Designing a nanobody against a Spirosoma lipocalin-like protein

The site on this lipocalin-like domain-containing protein from Spirosoma poses a problem of mixed chemistry. Its strands and loops present aromatic and aliphatic side chains beside both acidic and basic ones, so a binder has to cover greasy surface without leaving a buried charge unpartnered. All structures here are computed, and every outcome is a prediction rather than a measurement.

Target sequence: MSIRVLAILLLCGLAQSSFGQAKPVRTKTNLAKEITGVWALVDKPTDTASAGSRLKFIINGHWSMTQADTMSHVTTFHHGGSYTLADSTYSETIGYANGNTANYIGTTTVFSVRLKGNTLYLKGIGNPWNEVWKRLR

Starting nanobody (VHH): QVQLQESGGGLVQPGGSLRLSCAASGSTSSIKVMGWYRQAPGKQRELVAAISREGTTFYADSVKGRFTISRDNAKNTVYLQMNSLKPEDTAVYYCTAMRSGPGADYWGQGTQVTVSS

The two are predicted to dock like this:
Amino acid sequence: MSIRVLAILLLCGLAQSSFGQAKPVRTKTNLAKEITGVWALVDKPTDTASAGSRLKFIINGHWSMTQADTMSHVTTFHHGGSYTLADSTYSETIGYANGNTANYIGTTTVFSVRLKGNTLYLKGIGNPWNEVWKRLR
Amino acid sequence: QVQLQESGGGLVQPGGSLRLSCAASGSTSSIKVMGWYRQAPGKQRELVAAISREGTTFYADSVKGRFTISRDNAKNTVYLQMNSLKPEDTAVYYCTAMRSGPGADYWGQGTQVTVSS
Repeated sequence: MSIRVLAILLLCGLAQSSFGQAKPVRTKTNLAKEITGVWALVDKPTDTASAGSRLKFIINGHWSMTQADTMSHVTTFHHGGSYTLADSTYSETIGYANGNTANYIGTTTVFSVRLKGNTLYLKGIGNPWNEVWKRLR
Repeated sequence: QVQLQESGGGLVQPGGSLRLSCAASGSTSSIKVMGWYRQAPGKQRELVAAISREGTTFYADSVKGRFTISRDNAKNTVYLQMNSLKPEDTAVYYCTAMRSGPGADYWGQGTQVTVSS
């Protein structure tokens, strides 16, 4: 009796690409798990994240971003909402915001995602945003 | 700190043109995107146009085909060419600088654009 998990223990998500069987979990390519975390905005990939950095939180289909003023510690930006991830295409939608970005509620921004170690690259698709984030957690 | 200095606003007749300029100074290395927001009386502030260092642009639907954003990286300056102006374009226009996504990190003082007969 063979296991429906298909030796995945073992194998290759084959592909039964043409069928309705449940797909095996691909541990090597689970980008959704890999982008989960707390990320700090940096200017260049070689930069070190700092405690005063802009933070992005990505967890299980939800994201948020926050920035505090480094002198007063008052939050200047806070917005977030849902995201979808299809292959390497990451689409985030603002579902809530503080006053500074309230007029962008409902806006979706699309990025191509690439990870290299602890560095997240979000390259805008149809927009000018090209962002580099370092993992804090 | 980044300082943004706008110029070029004013009063113009419908169908006319204006060119806004904004020079950035200070610690500009972290700025990825520069652009223009506008706010008309009683309305929410909106992103009108933005441009990255690499020249990638964004335009609000209401200005596509009429407004052109450009930048001179050597001068850290962005320009907004506004053609075929309409009364609906009347607003205070703010130069902005952004490190990521929507949400300007730095704002100019604003320059008034008034389109009226």

Numbering runs sequentially along each chain, not by an antibody scheme. Each design is made from, and compared with, the best one so far, called the parent sequence. Replacements are always in the binder.

With S30Y/G101Q/A104N, predicted binding is greatly reduced. In the parent, CDR1 Ser30 and CDR3 Ala104 only graze target Asp43 and Phe77, while the backbone of CDR3 Gly101 hydrogen bonds to target Glu131. All three side chains grow, but the model cannot place this binder reliably, so the cause is unclear.

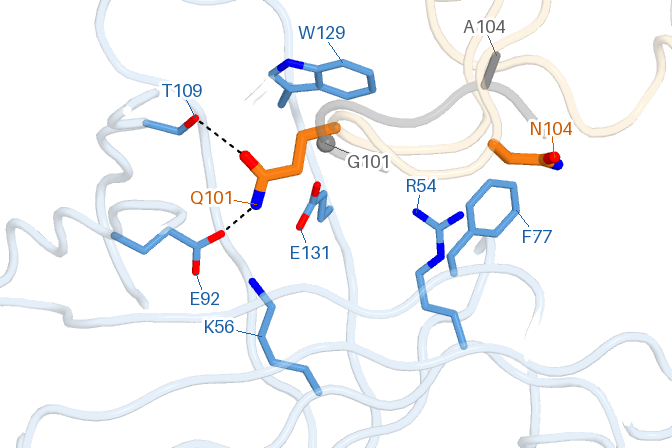
G101Q and A104N near target Phe77, Trp129 and Glu131, with old side chains in gray, new ones in orange and target residues in blue. Here and below, any dashes link polar atoms that lie close in one sampled model; the text counts only contacts that most of the models share.

A50I/F58I/R99L makes the modelled interaction weaker. Both CDR2 isoleucines lie against target Pro128. Leu99 removes a positive charge near target Arg54, but hardly reaches the target's Leu41, on which Arg99 rested. Framework Arg45 and Leu47 also lose their backbone hydrogen bonds to target Asn103 and Tyr104, which may outweigh the new packing.

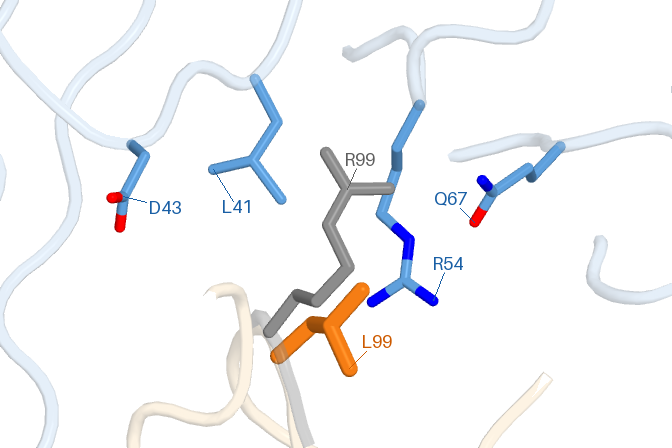
R99L beside target Leu41, Asp43 and Arg54.

Under V33G/S100R/P102F, the modelled interface deteriorates sharply, and no dependable complex emerges. Glycine removes the CDR1 side chain that covered target Pro128 and Trp129. Arginine puts a positive charge where Ser100 hydrogen bonded to target Arg54. Either could be costly, and neither can be separated from the exchange of Pro102, which lay on target Tyr104.

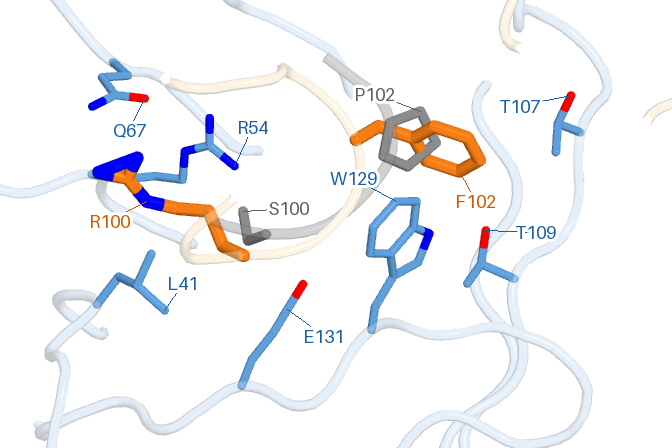
S100R and P102F among target Leu41, Arg54, Trp129 and Glu131.

G101M/G103A leaves predicted binding essentially unchanged. Met101 keeps the backbone bond to target Glu131 and adds packing on Tyr104 and Trp129, and Ala103 settles on target Phe77, which glycine only brushed. Binder Pro102 gains contacts too, while Ser100 leaves target Leu41. The extra packing brings no clear benefit, and the parent sequence stays.

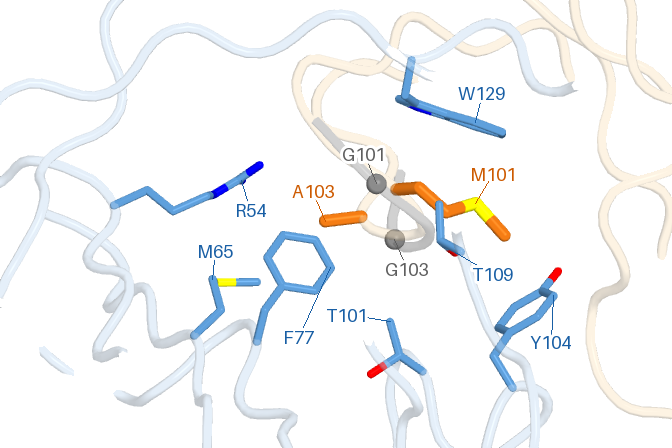
G101M and G103A with target Phe77, Tyr104 and Trp129.

For R99W/D105Y, predicted binding is much weaker, and the binder's position becomes uncertain. Two charged CDR3 residues turn into bulky aromatics. Arg99 lay on target Leu41, and Asp105 formed a salt bridge with target Arg54 that tyrosine cannot make. Losing this charge pair is a plausible cause, as is crowding.

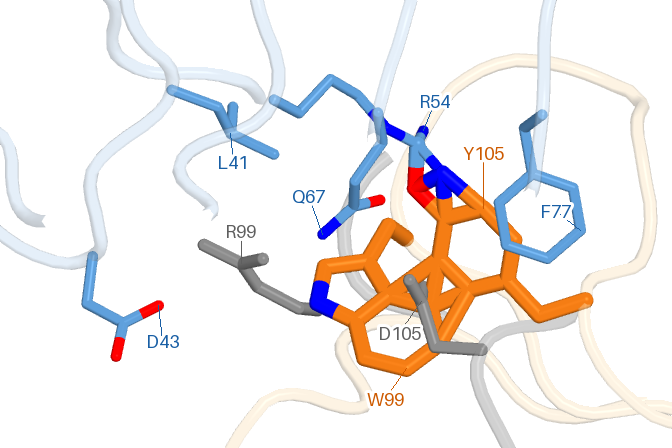
R99W and D105Y near target Leu41, Asp43 and Arg54.

The modelled interface deteriorates with F58P/G101E. Pro58 still touches target Pro128. Glu101 hydrogen bonds to target Thr109 and packs on Phe111 and Trp129, but brings its carboxylate close to that of target Glu92. Repulsion in these partly greasy surroundings may be the cost, although binder Leu47 also loses its backbone bond to target Tyr104.

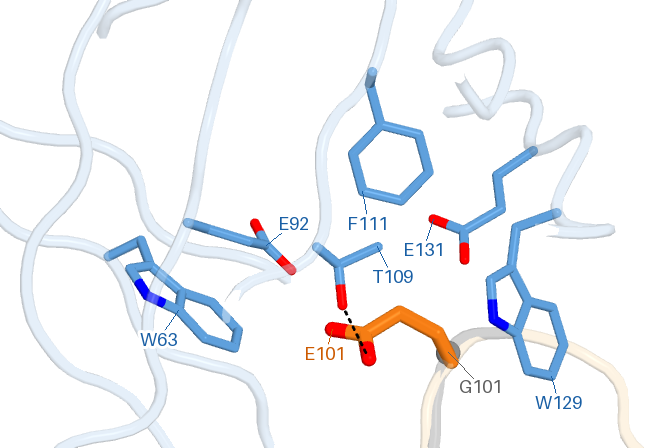
G101E among target Glu92, Thr109, Phe111 and Trp129.

K32H/V33I/D105Y greatly reduces predicted binding and yields no trustworthy arrangement of the chains. In the parent, CDR1 Lys32 hydrogen bonds to the backbone of target Asp43, which the shorter histidine may not reach, and Val33 sits on target Pro128 and Trp129. D105Y again removes the salt bridge to target Arg54, making it a recurring suspect, though it is never tested alone.

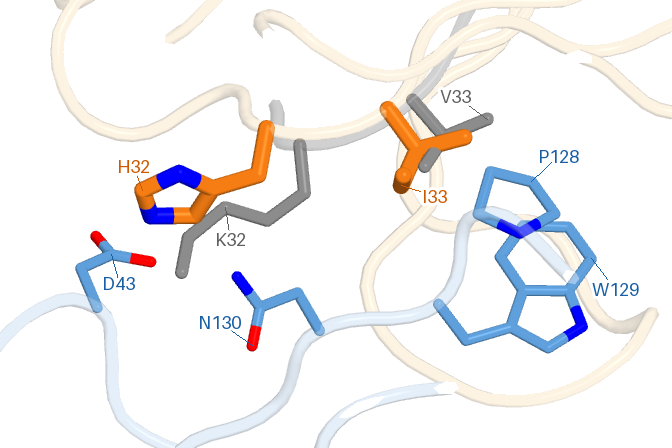
K32H and V33I beside target Asp43, Pro128 and Trp129.

With S100A/P102L/G103V, the modelled interaction gets stronger. Ala100 gives up the hydrogen bond to target Arg54 but stays against Leu41 and Glu131. Leu102 extends from target Tyr104 to Thr107 and Trp129, and Val103 packs on target Arg54 and Phe77. Binder Lys32 also gains a bond to the backbone of target Asn130. Better coverage of the exposed aromatics probably helps. This design becomes the parent sequence.

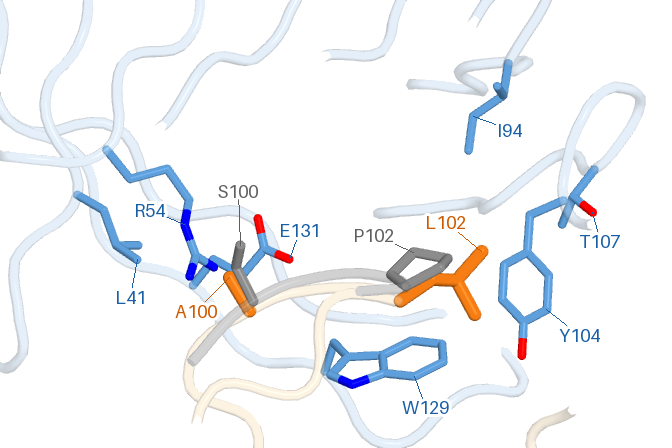
S100A and P102L with target Arg54, Tyr104, Thr107 and Trp129.

Predicted binding is far weaker with M98R/R99L, and the model settles on no credible complex. Arginine puts a charge where CDR3 Met98 lay on target Trp129. Leucine cannot supply the salt bridge that Arg99 makes with target Asp43 in this parent. Both changes plausibly remove a good chemical match.

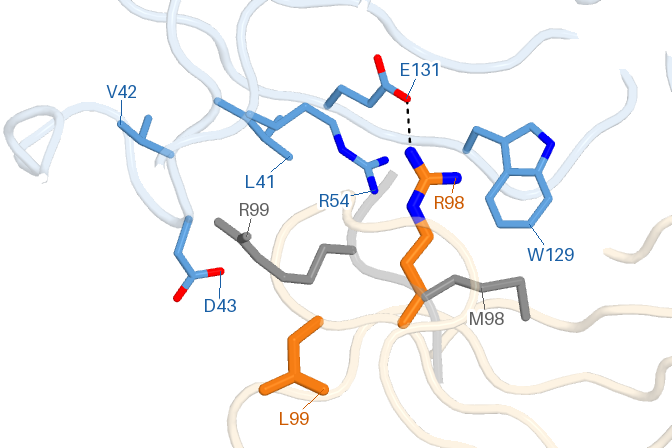
M98R and R99L near target Leu41, Asp43 and Trp129.

K32Y/V103M reduces predicted binding. Tyr32 rests on target Asn130 but loses lysine's hydrogen bonds to the backbone of Asp43 and Asn130. Met103 reaches beyond valine to target Met65 and His79, while binder Leu102 comes off target Thr107, suggesting that the extra bulk shifts the loop. A new salt bridge from binder Glu54 to target Lys123 does not make up the difference.

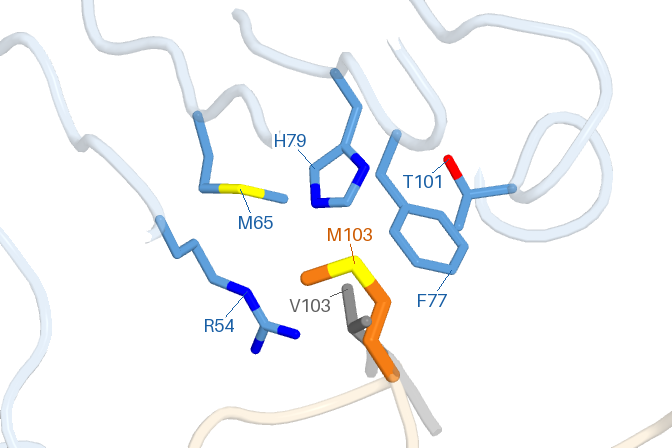
V103M among target Arg54, Met65, Phe77 and His79.

L102F/V103A improves predicted binding. Phe102 touches the same target residues as leucine, Tyr104, Thr107 and Trp129, but its flat ring may fit the aromatic pair better. Ala103 keeps target Phe77 and withdraws from Arg54, which now hydrogen bonds to the backbone of binder Ala100. Both replacements are carried forward. The result also suggests that Phe102 was not in itself the problem in V33G/S100R/P102F.

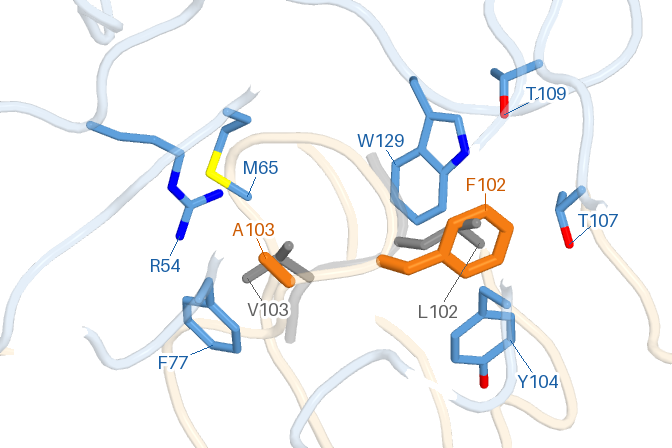
L102F and V103A with target Phe77, Tyr104, Thr107 and Trp129.

The modelled interaction gets much weaker with S30G/A103L/D105N. Gly30, like serine, scarcely meets target Asp43. Leu103 spreads from target Phe77 onto Arg54, Met65 and His79, as methionine did, and neutral Asn105 loses the salt bridge to Arg54. Framework Tyr37 and Gln44 lose their packing on target Tyr104 and Asn103. The missing charge, the bulk at 103, or both may be responsible.

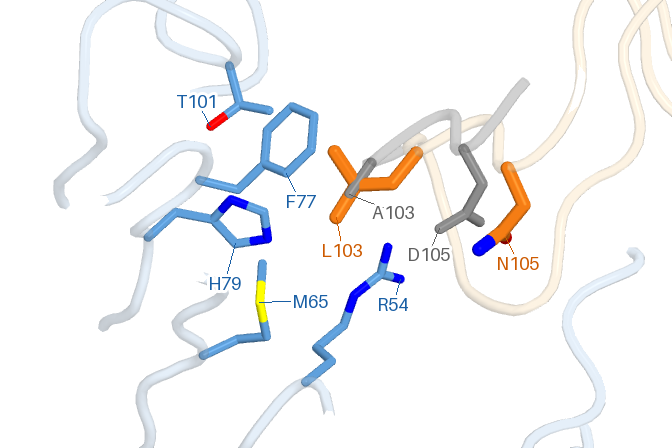
A103L and D105N near target Arg54, Met65, Phe77 and His79.

With G101D/A104R, the modelled interface deteriorates markedly. Asp101 keeps the backbone bond to target Glu131 and adds a hydrogen bond to His79, but its charge sits close to that of Glu131. Arg104 only skims target Phe77 and Asn100 and finds no salt bridge. As with glutamate, an acid at 101 meets another acid, a likely contributor to the loss.

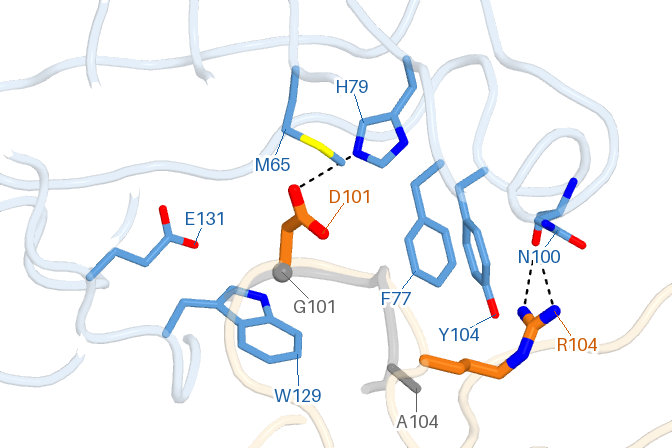
G101D and A104R near target Phe77, His79 and Glu131.

Predicted binding is stronger with S52N/F58L/G101M. In CDR2, Asn52 adds a hydrogen bond to the backbone of target Pro128, and Leu58 touches Trp129 as well as Pro128. Met101 lies against target Trp63, Ile94, Thr109 and Trp129 and retains the backbone bond to Glu131. Binder Lys32 and Ala100 lose their bonds to target Asn130 and Arg54. Methionine sat differently in G101M/G103A and gave no clear gain, so its value may depend on Phe102 next door, or the benefit may come from CDR2. All three replacements enter the parent sequence.

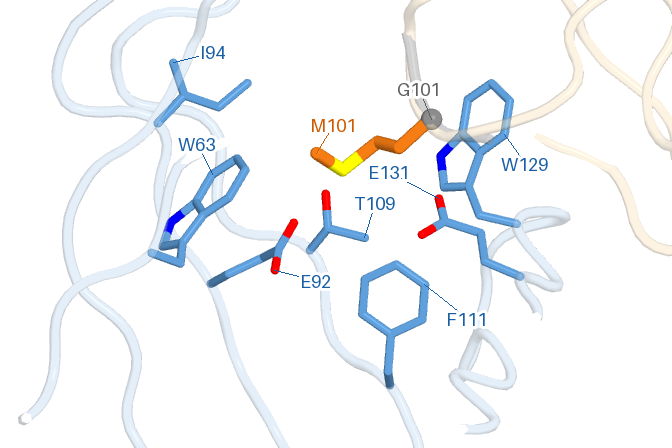
G101M among target Trp63, Ile94, Thr109 and Trp129.

After L58M/F102Y, predicted binding is about the same. Met58 still covers target Pro128 and Trp129, and Tyr102 keeps phenylalanine's partners without finding a hydrogen bond for its hydroxyl. Binder Arg99 loses its salt bridge to target Asp43 at no evident net cost. The parent sequence is retained.

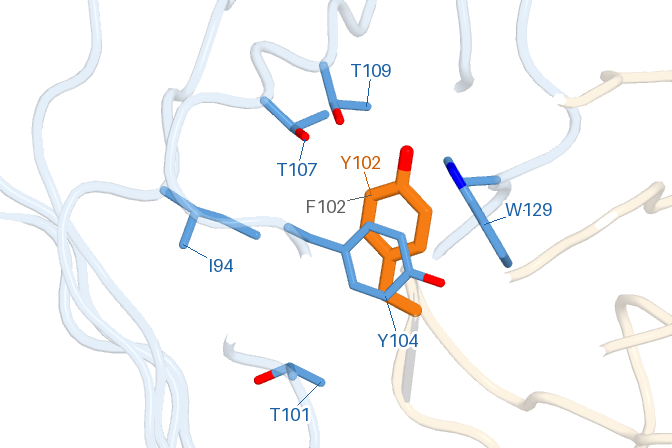
F102Y beside target Tyr104, Thr107 and Trp129.

The modelled interface improves with K32R/A100S. Arg32 preserves the hydrogen bond to the backbone of target Asp43, though not lysine's packing there. Ser100, the starting residue restored, trades contact with target Leu41 for a hydrogen bond to Arg54 and stays against Glu131. That bond may explain the gain, but the two replacements are not tested separately. Both are kept.

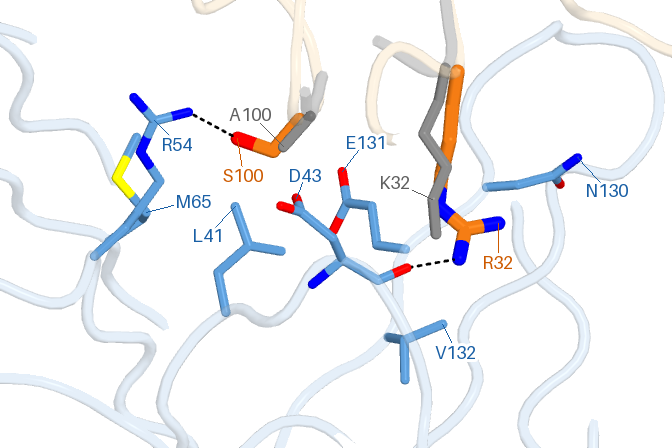
K32R and A100S with target Asp43, Arg54 and Glu131.

This last design is the best overall. It differs from the start by K32R/S52N/F58L/G101M/P102F/G103A, its predicted binding is far stronger, and its interface is modelled with confidence.

Final sequence: QVQLQESGGGLVQPGGSLRLSCAASGSTSSIRVMGWYRQAPGKQRELVAAINREGTTLYADSVKGRFTISRDNAKNTVYLQMNSLKPEDTAVYYCTAMRSMFAADYWGQGTQVTVSS

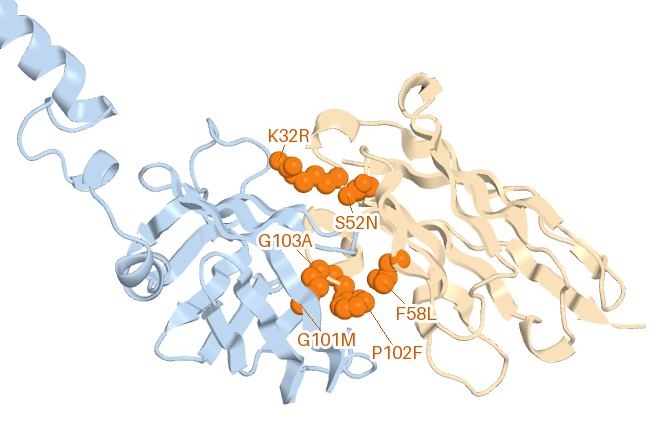
The whole final complex, with the target in pale blue, the binder in pale orange and side chains that differ from the start as orange spheres.

The predictions favor a binder that surrounds target Pro128, Trp129 and Tyr104 with nonpolar side chains, though every inference rests on replacements made in groups. Val33, Leu58 and Met98 cover the Pro128–Trp129 loop, and Asn52 bonds to its backbone. In CDR3, the favored arrangement is an uncharged, flexible methionine at 101 reaching toward target Trp63 and Ile94, an aromatic ring at 102 against Tyr104 and Trp129, and a small residue at 103 on Phe77. Framework Tyr37, Gln44, Arg45 and Leu47 hold target Asn103 and Tyr104.

At the polar edge, the predictions favor Asp105 paired with target Arg54, a small residue at 100, preferably serine, and arginine at 99 near target Asp43. Position 32 appears to suit a long hydrogen bond donor, arginine or lysine, that reaches the backbone of Asp43.

They disfavor designs with an acid at 101 near target Glu92 or Glu131, leucine or methionine at 103, an aromatic at 32, or a larger polar residue at 104, as well as those that give up Val33, Met98, Arg99 or Asp105. Added contacts alone are a poor guide, since several designs touch new parts of the target and are still predicted to bind more weakly.